The target is a HEPN domain-containing protein from the Patescibacteria group.

Target sequence: MNKDEAVMVWINGAKRDKKMAEDSFVMKHYDWSLFFWQLVLEKVLKAVLLLREKEIIWTHNLTLLAKRAEITLTEDEMKELNEISTFNIEARYENIKSEFYLKANKKFASSWVIICNKFYKKFIMEIEK

Starting nanobody, numbered sequentially along the chain: QVQLQESGGGLVQAGGSLRLSCAASGNISGILFMGWYRQAPGKEREFVASIDFLGFTNYADSVKGRFTISRDNAKNTVYLQMNSLKPEDTAVYYCAVVVSFSVVNPDATLYWGQGTQVTVSS

Predicted complex (target, then binder):
């Protein structure tokens, strides 16, 4: 598989997870919507790493991935990515899943979906010339 | 292709109960969410209840405490127990399912049933 094909594998996976995030939101499963949004951004960042011929780091830490991909981040953007990074962990761990389920109401999720879309557009631009 | 079969609708007096069922069949490798929406004449389709594969639920405020959603993962079936029914619950109730794998159409993850009529008379 050549580099361009491998990049597209990650991007297509991100697009599928984006549909899942959107459909989760429709079904009012806001915790799962945010879980899938974390995966969207993770996969787009891994595509950027491949495009720039960097080694893929196997982590859910979006700030680390963005820094490894040499993407410029403001202090506020780093705080936002750190919070979004937790959505994968909080949605999966049984001992904190119930707390995240309650925290991720419509208002909370709606505000973070806007921020996730902002990052999606920012990171996709790094791939689209 | 996923097919949805709804049942259990009908006519009931206010204060009564109904139980809706929706069975999903076809090429199903995983069902993430199952739920119900409803649409009254002249109104927009509105959310009623949903349940994920782990049993976590969400309800519209208008039905909390009166409606209970459950699912049987072995039968790929979702149920809606509707108690203390009111005339404002009158609507067509639509089953909705989100699948984790879309083998036939990767763009289609959300599926809708044909709907079942619930009518609550005063």
């Amino acid at each position: 598989m050549n580099k361009d094909e491998a990049v597209m594998v990650w991007i297509n996976g991100a697009k599928r997870d984006k549909k899942m995030a959107e459909d989760s939101f429709v079904m009012k499963h806001y915790d799962w919507s945010l879980f899938f949004w974390q995966l969207v951004l993770e996969k787009v960042l891994k595509a950027v790493l491949l495009l720039r011929e960097k080694e893929i780091i196997w982590t859910h830490n979006l700030t680390l991935l963005a820094k490894r991909a040499e993407i410029t981040l403001t202090e506020d953007e780093m705080k936002e990515l750190n919070e979004i990074s937790t959505f994968n962990i909080e949605a999966r761990y049984e001992n904190i899943k119930s707390e995240f389920y309650l925290k991720a109401n419509k208002k909370f999720a709606s505000s973070w979906v806007i921020i996730c879309n902002k990052f999606y557009k920012k990171f996709i631009m790094e791939i689209e010339k | 292709q996923v097919q949805l079969q709804e049942s259990g609708g009908g006519l009931v007096q206010a204060g009564g109960s109904l139980r809706l069922s929706c069975a999903a069949s076809g090429n199903i490798s995983g069902i993430l969410f199952m739920g119900w929406y409803r649409q009254a004449p002249g109104k927009e389709r509105e959310f009623v209840a949903s349940i994920d594969f782990l049993g976590f639920t969400n309800y519209a405020d208008s039905v909390k405490g009166r409606f209970t959603i459950s699912r049987d993962n072995a039968k790929n079936t979702v149920y809606l127990q509707m108690n203390s029914l009111k005339p404002e619950d009158t609507a067509v109730y639509y089953c909705a399912v989100v699948v984790s794998f879309s083998v036939v159409n990767p763009d289609a993850t959300l599926y809708w049933g044909q709907g079942t009529q619930v009518t609550v008379s005063s």

All structures and binding outcomes here are computed predictions, and none has been measured.

## Trial 1: Val98→Ile

The binder's Val98, in CDR3, rests against the target's Met20, Asp23 and Met27. Would Val98→Ile give a firmer hold?

Prediction: No, a much weaker one. No reliable binding pose emerges, perhaps because the site has no room for an extra carbon. The starting design remains the template, the best so far on which each trial builds.

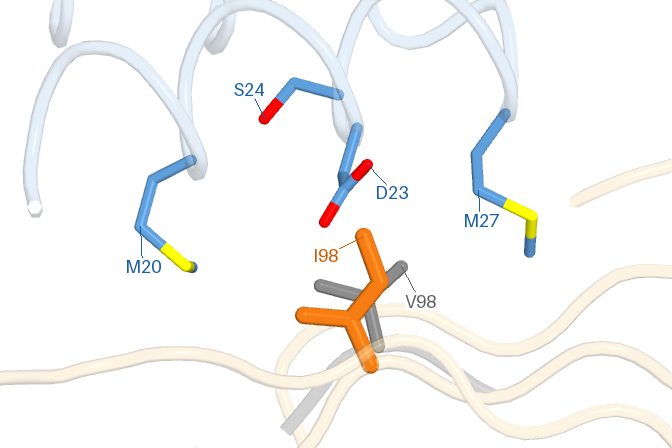
Val98→Ile overlaid on the template's pose near target Met20, Asp23 and Met27, with the old side chain gray, the new one orange and the target blue. Throughout, dashed lines are the polar contacts of just the one model drawn; the text counts only contacts that most of the models share.

## Trial 2: Thr109→Leu

Thr109, in CDR3, touches the target's Met20 and hydrogen-bonds to its Asp23. Is Thr109→Leu positive, negative or null for affinity?

Prediction: Most likely strongly negative. The model cannot place this variant with confidence. Leucine is larger and lacks the hydroxyl that probably secures Asp23.

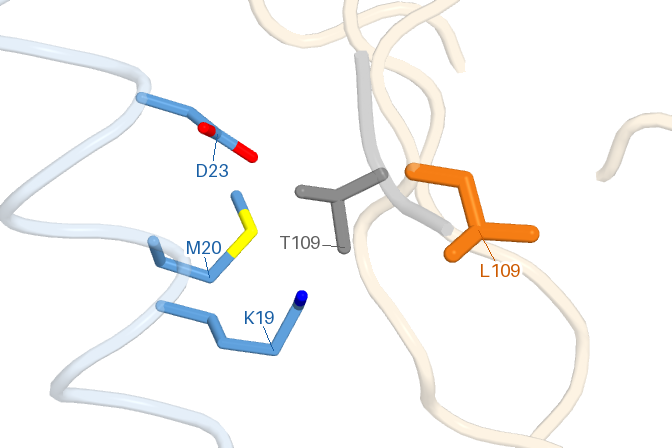
Thr109→Leu overlaid on the template's pose near target Lys19, Met20 and Asp23.

## Trial 3: Leu110→Phe

Leu110, also in CDR3, lies against the target's Asp23. Does Leu110→Phe improve on the template?

Prediction: No, it is a large step backward. The binding pose becomes uncertain, suggesting that a rigid ring fits poorly where leucine sits.

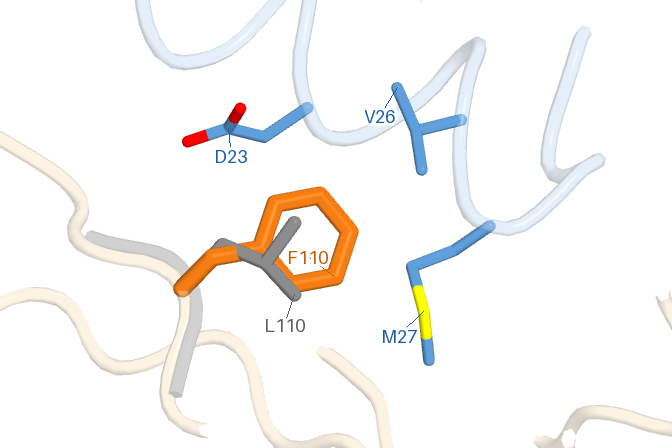
Leu110→Phe overlaid on the template's pose near target Asp23, Val26 and Met27.

## Trial 4: Ser100→Pro

Ser100, in CDR3, only grazes the target's Met20. Gain, loss or no change from Ser100→Pro?

Prediction: Gain. Proline also just brushes Met20, but the binder's neighboring Phe101 now packs against the target's Lys19 and Met20. Proline restricts the backbone and may hold the loop in a shape that presents this ring. The mutation joins the template.

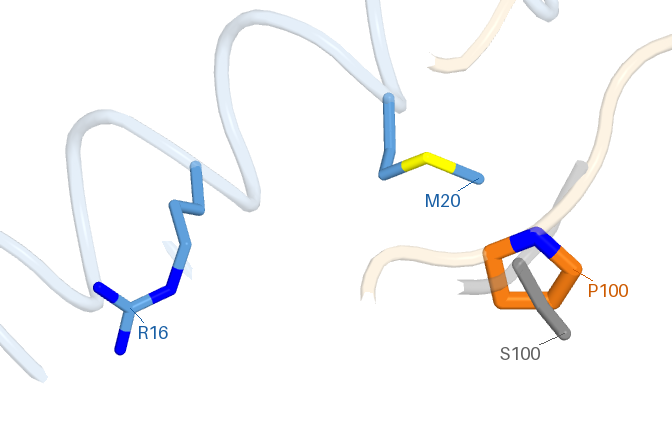
Ser100→Pro with target Arg16 and Met20.

## Trial 5: Gly35→Lys

Gly35, in CDR1, makes only glancing contact with the target's Met27. Does Gly35→Lys make a better binder?

Prediction: No, a far worse one, with no dependable pose. Glycine probably leaves space for Met27 that a long, charged side chain would invade.

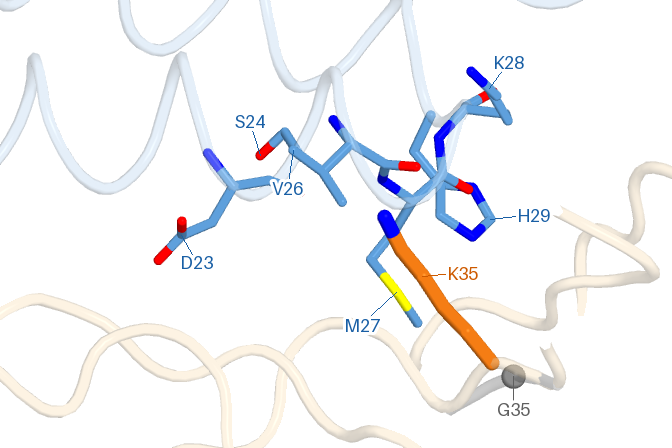
Gly35→Lys overlaid on the template's pose near target Val26, Met27 and His29.

## Trial 6: Ser50→His

Ser50, in CDR2, touches the target's Met27 and His29, hydrogen-bonding to the backbone of the first and also to the second. Would Ser50→His tighten the grip?

Prediction: No, it loosens it greatly. No convincing complex is found. Histidine can form hydrogen bonds, but its ring is probably too bulky to reproduce serine's.

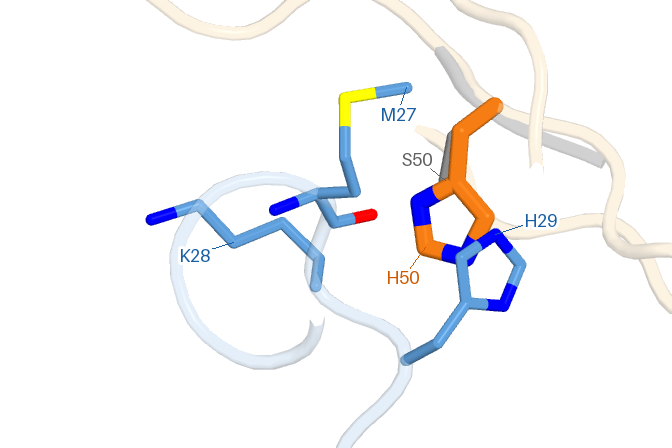
Ser50→His overlaid on the template's pose near target Met27, Lys28 and His29.

## Trial 7: Phe33→Tyr

Phe33, in CDR1, nestles among the target's Ser24, Met27, His29 and Trp32. How does Phe33→Tyr rate for affinity?

Prediction: Strongly negative, most likely. The model settles on no trustworthy pose. The added hydroxyl may overfill an already snug site.

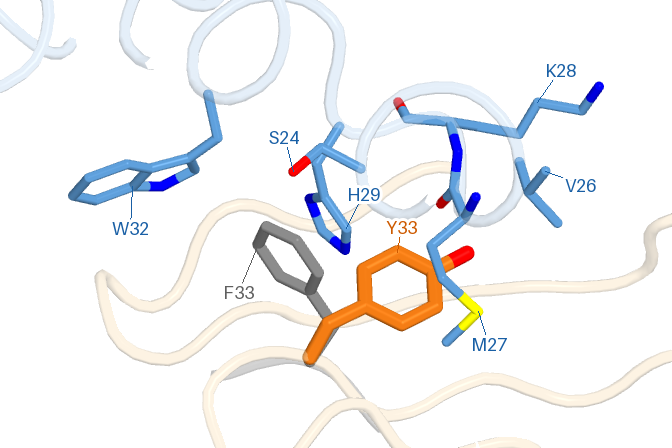
Phe33→Tyr overlaid on the template's pose near target Ser24, Met27, His29 and Trp32.

## Trial 8: Leu110→Arg

Leu110 offers a nonpolar side chain to the target's acidic Asp23. Is Leu110→Arg an improvement?

Prediction: No, it is a major setback. Arginine forms a salt bridge with Asp23, but it also approaches the target's positively charged Lys19, and the binder's Ala96 loses contact with target Met27. Repulsion and disturbed packing may outweigh the bridge. Together with the phenylalanine result, this suggests that leucine's size and shape matter here.

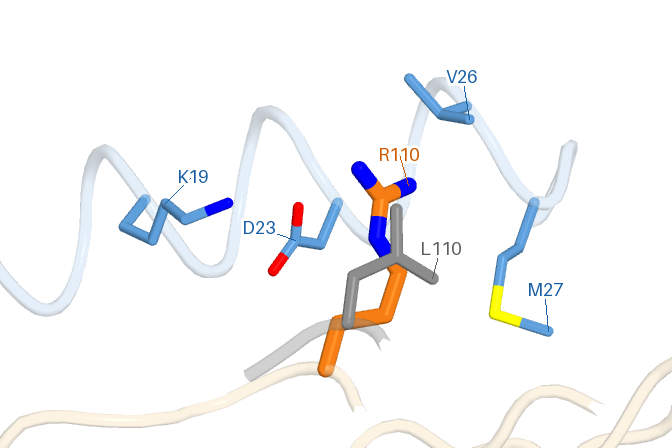
Leu110→Arg with target Lys19, Asp23, Val26 and Met27.

## Trial 9: Ser50→Gln

Ser50 hydrogen-bonds to the target's His29 and Met27 backbone. Does Ser50→Gln bring a gain, a loss or no change?

Prediction: A large loss, leaving the pose in doubt. Glutamine is polar and flexible, but its amide probably reaches too far to replace serine's hydroxyl.

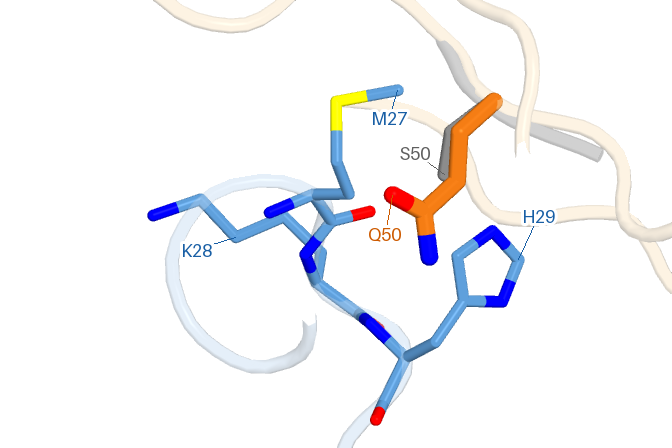
Ser50→Gln overlaid on the template's pose near target Met27, Lys28 and His29.

## Trial 10: Ser50→Gly

Ser50→Gly removes the side chain that meets the target's Met27 and His29. Is the result a better binder?

Prediction: No, a much worse one, again without a reliable pose. Crowding cannot explain this loss. Since both larger and smaller replacements fare badly, the position seems to need a short hydrogen-bonding side chain.

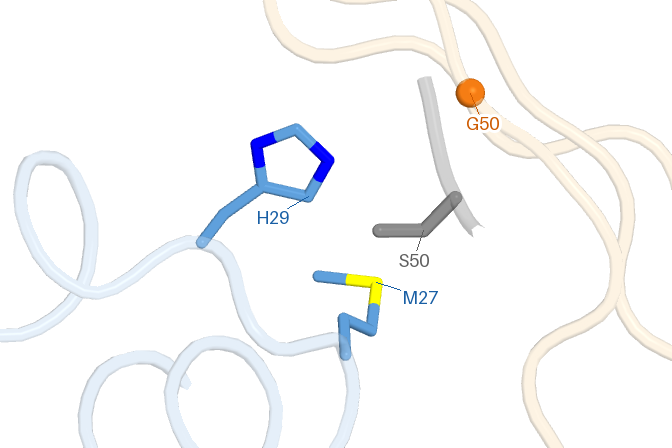
Ser50→Gly with target Met27 and His29.

## Trial 11: Asp52→Phe

In the template, CDR2's Asp52 touches the target's His29, hydrogen-bonds to Trp32 and forms a salt bridge with Lys97, while lying near the like-charged Asp31. Would Asp52→Phe hold the target more firmly?

Prediction: No, far less firmly. The variant cannot be docked with confidence. Any relief from repulsion is probably outweighed by added bulk and the loss of both polar bonds.

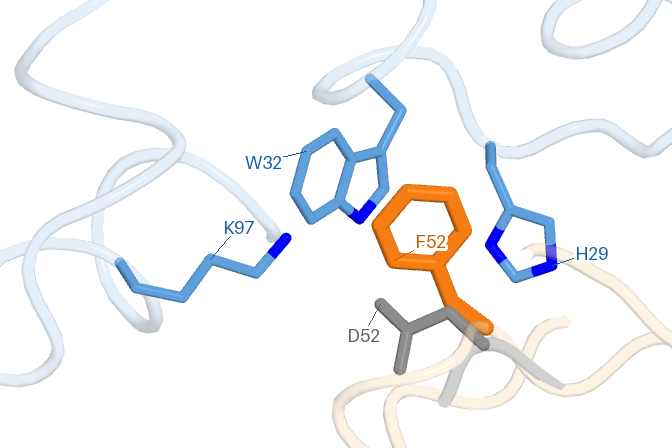
Asp52→Phe overlaid on the template's pose near target His29, Trp32 and Lys97.

## Trial 12: Asn58→Trp

Asn58, in CDR2, leans on the target's Lys28 and hydrogen-bonds to its backbone. Is Asn58→Trp positive, negative or null?

Prediction: Very negative, most likely. Tryptophan keeps both interactions and adds packing with the target's His29 and Tyr101. These contacts do not explain the loss, though so large a ring may strain the fit.

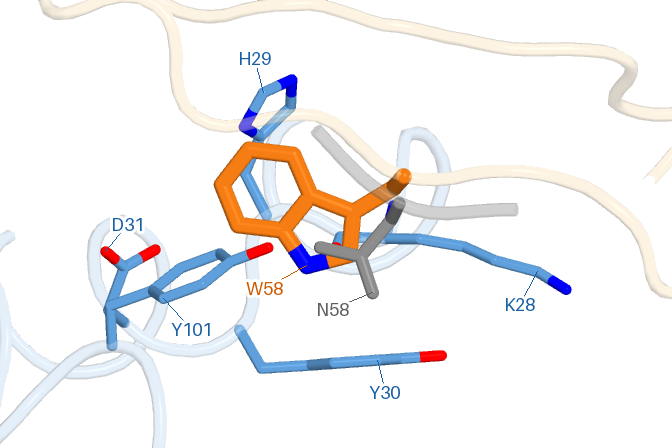
Asn58→Trp with target Lys28, His29 and Tyr101.

## Trial 13: Asn58→Val

Asn58 meets the target's Lys28 through both packing and a hydrogen bond. Does Asn58→Val beat the template?

Prediction: Yes, it is an improvement. Valine gives up the hydrogen bond and keeps the packing. A compact nonpolar group may suit lysine's hydrocarbon stem, and valine also favors β-strand structure. The mutation joins Pro100 in the template.

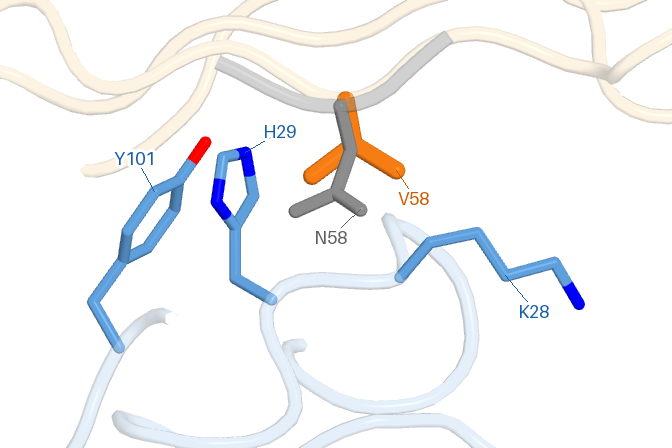
Asn58→Val with target Lys28, His29 and Tyr101.

## Trial 14: Phe33→Tyr

With Val58 now in place, Phe33 still contacts the target's Ser24, Met27, His29 and Trp32. Gain, loss or no change from Phe33→Tyr this time?

Prediction: A large loss. Once more no credible pose appears, consistent with a site that has no room for the hydroxyl.

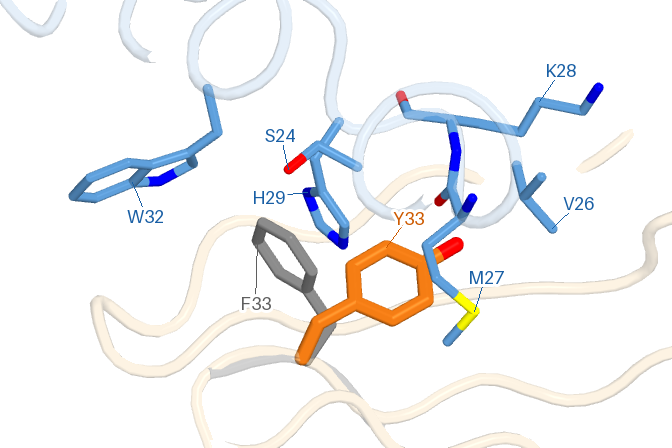
Phe33→Tyr overlaid on the updated template's pose near target Ser24, Met27, His29 and Trp32.

## Trial 15: Phe56→Thr

Phe56, in CDR2, rests on the target's Tyr101. Does Phe56→Thr make a better binder?

Prediction: No, it is about the same. Threonine still touches Tyr101, so a ring seems unnecessary. Nearby, the binder's Val58 gains packing with target His29 as Ser50 loses it, and Asp52 is no longer close to target Asp31. The template keeps Phe56.

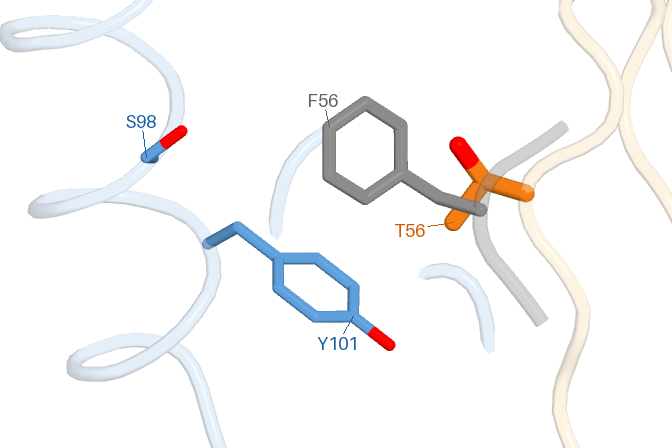
Phe56→Thr with target Ser98 and Tyr101.

## Trial 16: Thr57→Tyr

Thr57, in CDR2, hydrogen-bonds through its backbone to the target's Tyr101. Would Thr57→Tyr strengthen the hold?

Prediction: No, it stays about as firm. The bond survives, plausibly because it does not involve the binder's side chain. The binder's Leu32 gains contact with target Trp32, without evident benefit. The template keeps Thr57.

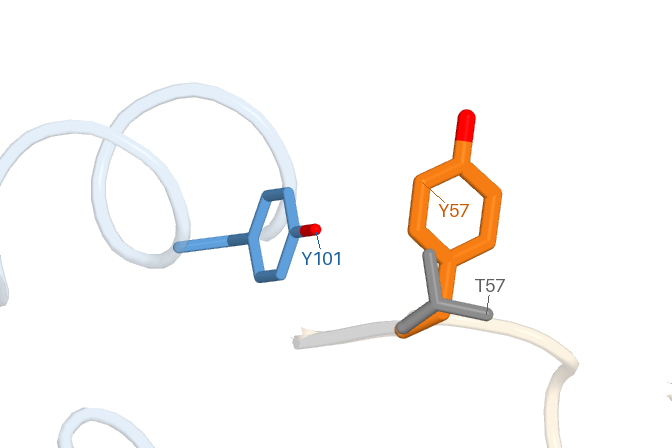
Thr57→Tyr with target Tyr101.

## Trial 17: Phe33→Val

Phe33's ring spans the target's Ser24, Met27, His29 and Trp32. Is Phe33→Val positive, negative or null for affinity?

Prediction: Positive, most likely. Valine touches only Met27 and His29. However, the binder's Leu32, Tyr37 and Phe56 gain packing with the target's Trp32, Met27 and Ser98 respectively, while Ser50 loses its packing against His29. A smaller side chain may let the surfaces settle together, which also fits the losses with tyrosine. The mutation is kept.

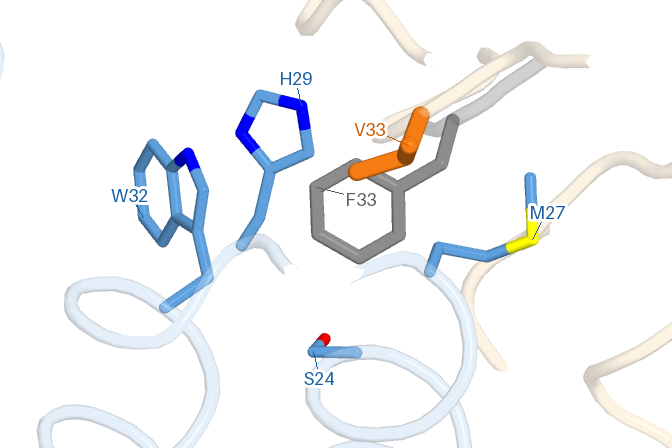
Phe33→Val with target Ser24, Met27, His29 and Trp32.

## What the predictions favor

The best design carries Phe33→Val + Asn58→Val + Ser100→Pro. It has a confidently modelled interface and is predicted to bind far better than the starting nanobody.

Final sequence: QVQLQESGGGLVQAGGSLRLSCAASGNISGILVMGWYRQAPGKEREFVASIDFLGFTVYADSVKGRFTISRDNAKNTVYLQMNSLKPEDTAVYYCAVVVPFSVVNPDATLYWGQGTQVTVSS

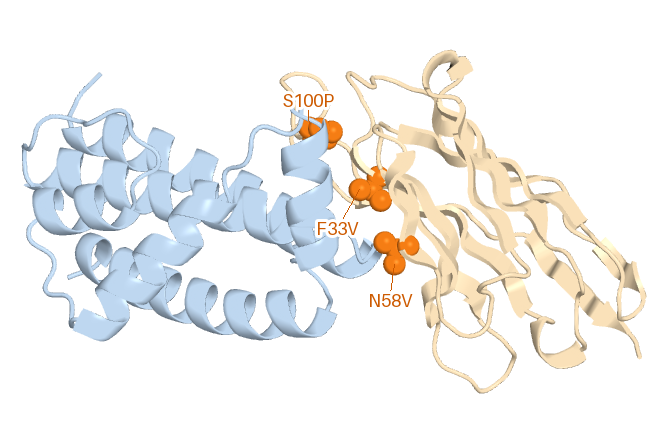
The final complex, with the target pale blue, the binder pale orange and the mutated side chains as orange spheres.

The interface centers on the target's Met27, surrounded by the binder's Val33, Tyr37, Phe47, Ser50, Ala96, Val98 and Leu110. Here the predictions favor modest side chains at the positions tested: valine at 33 and 98, glycine at 35 and leucine at 110. Compact valine at binder position 58 likewise suits the target's Lys28 and His29.

They also favor keeping the binder's short polar residues: Ser50 for the target's Met27 backbone and His29, Asp52 for Trp32 and Lys97, and Thr109 for Asp23. Proline at binder position 100 appears to help Phe101 reach the target helix bearing Arg16 and Lys19. Binder positions 56 and 57, beside the target's Tyr101, tolerate the substitutions tried.

The main things to avoid are added bulk around the target's Met27 and His29, removal of those short polar groups, and a long positive side chain near its Lys19. An extra contact or salt bridge does not by itself improve predicted binding.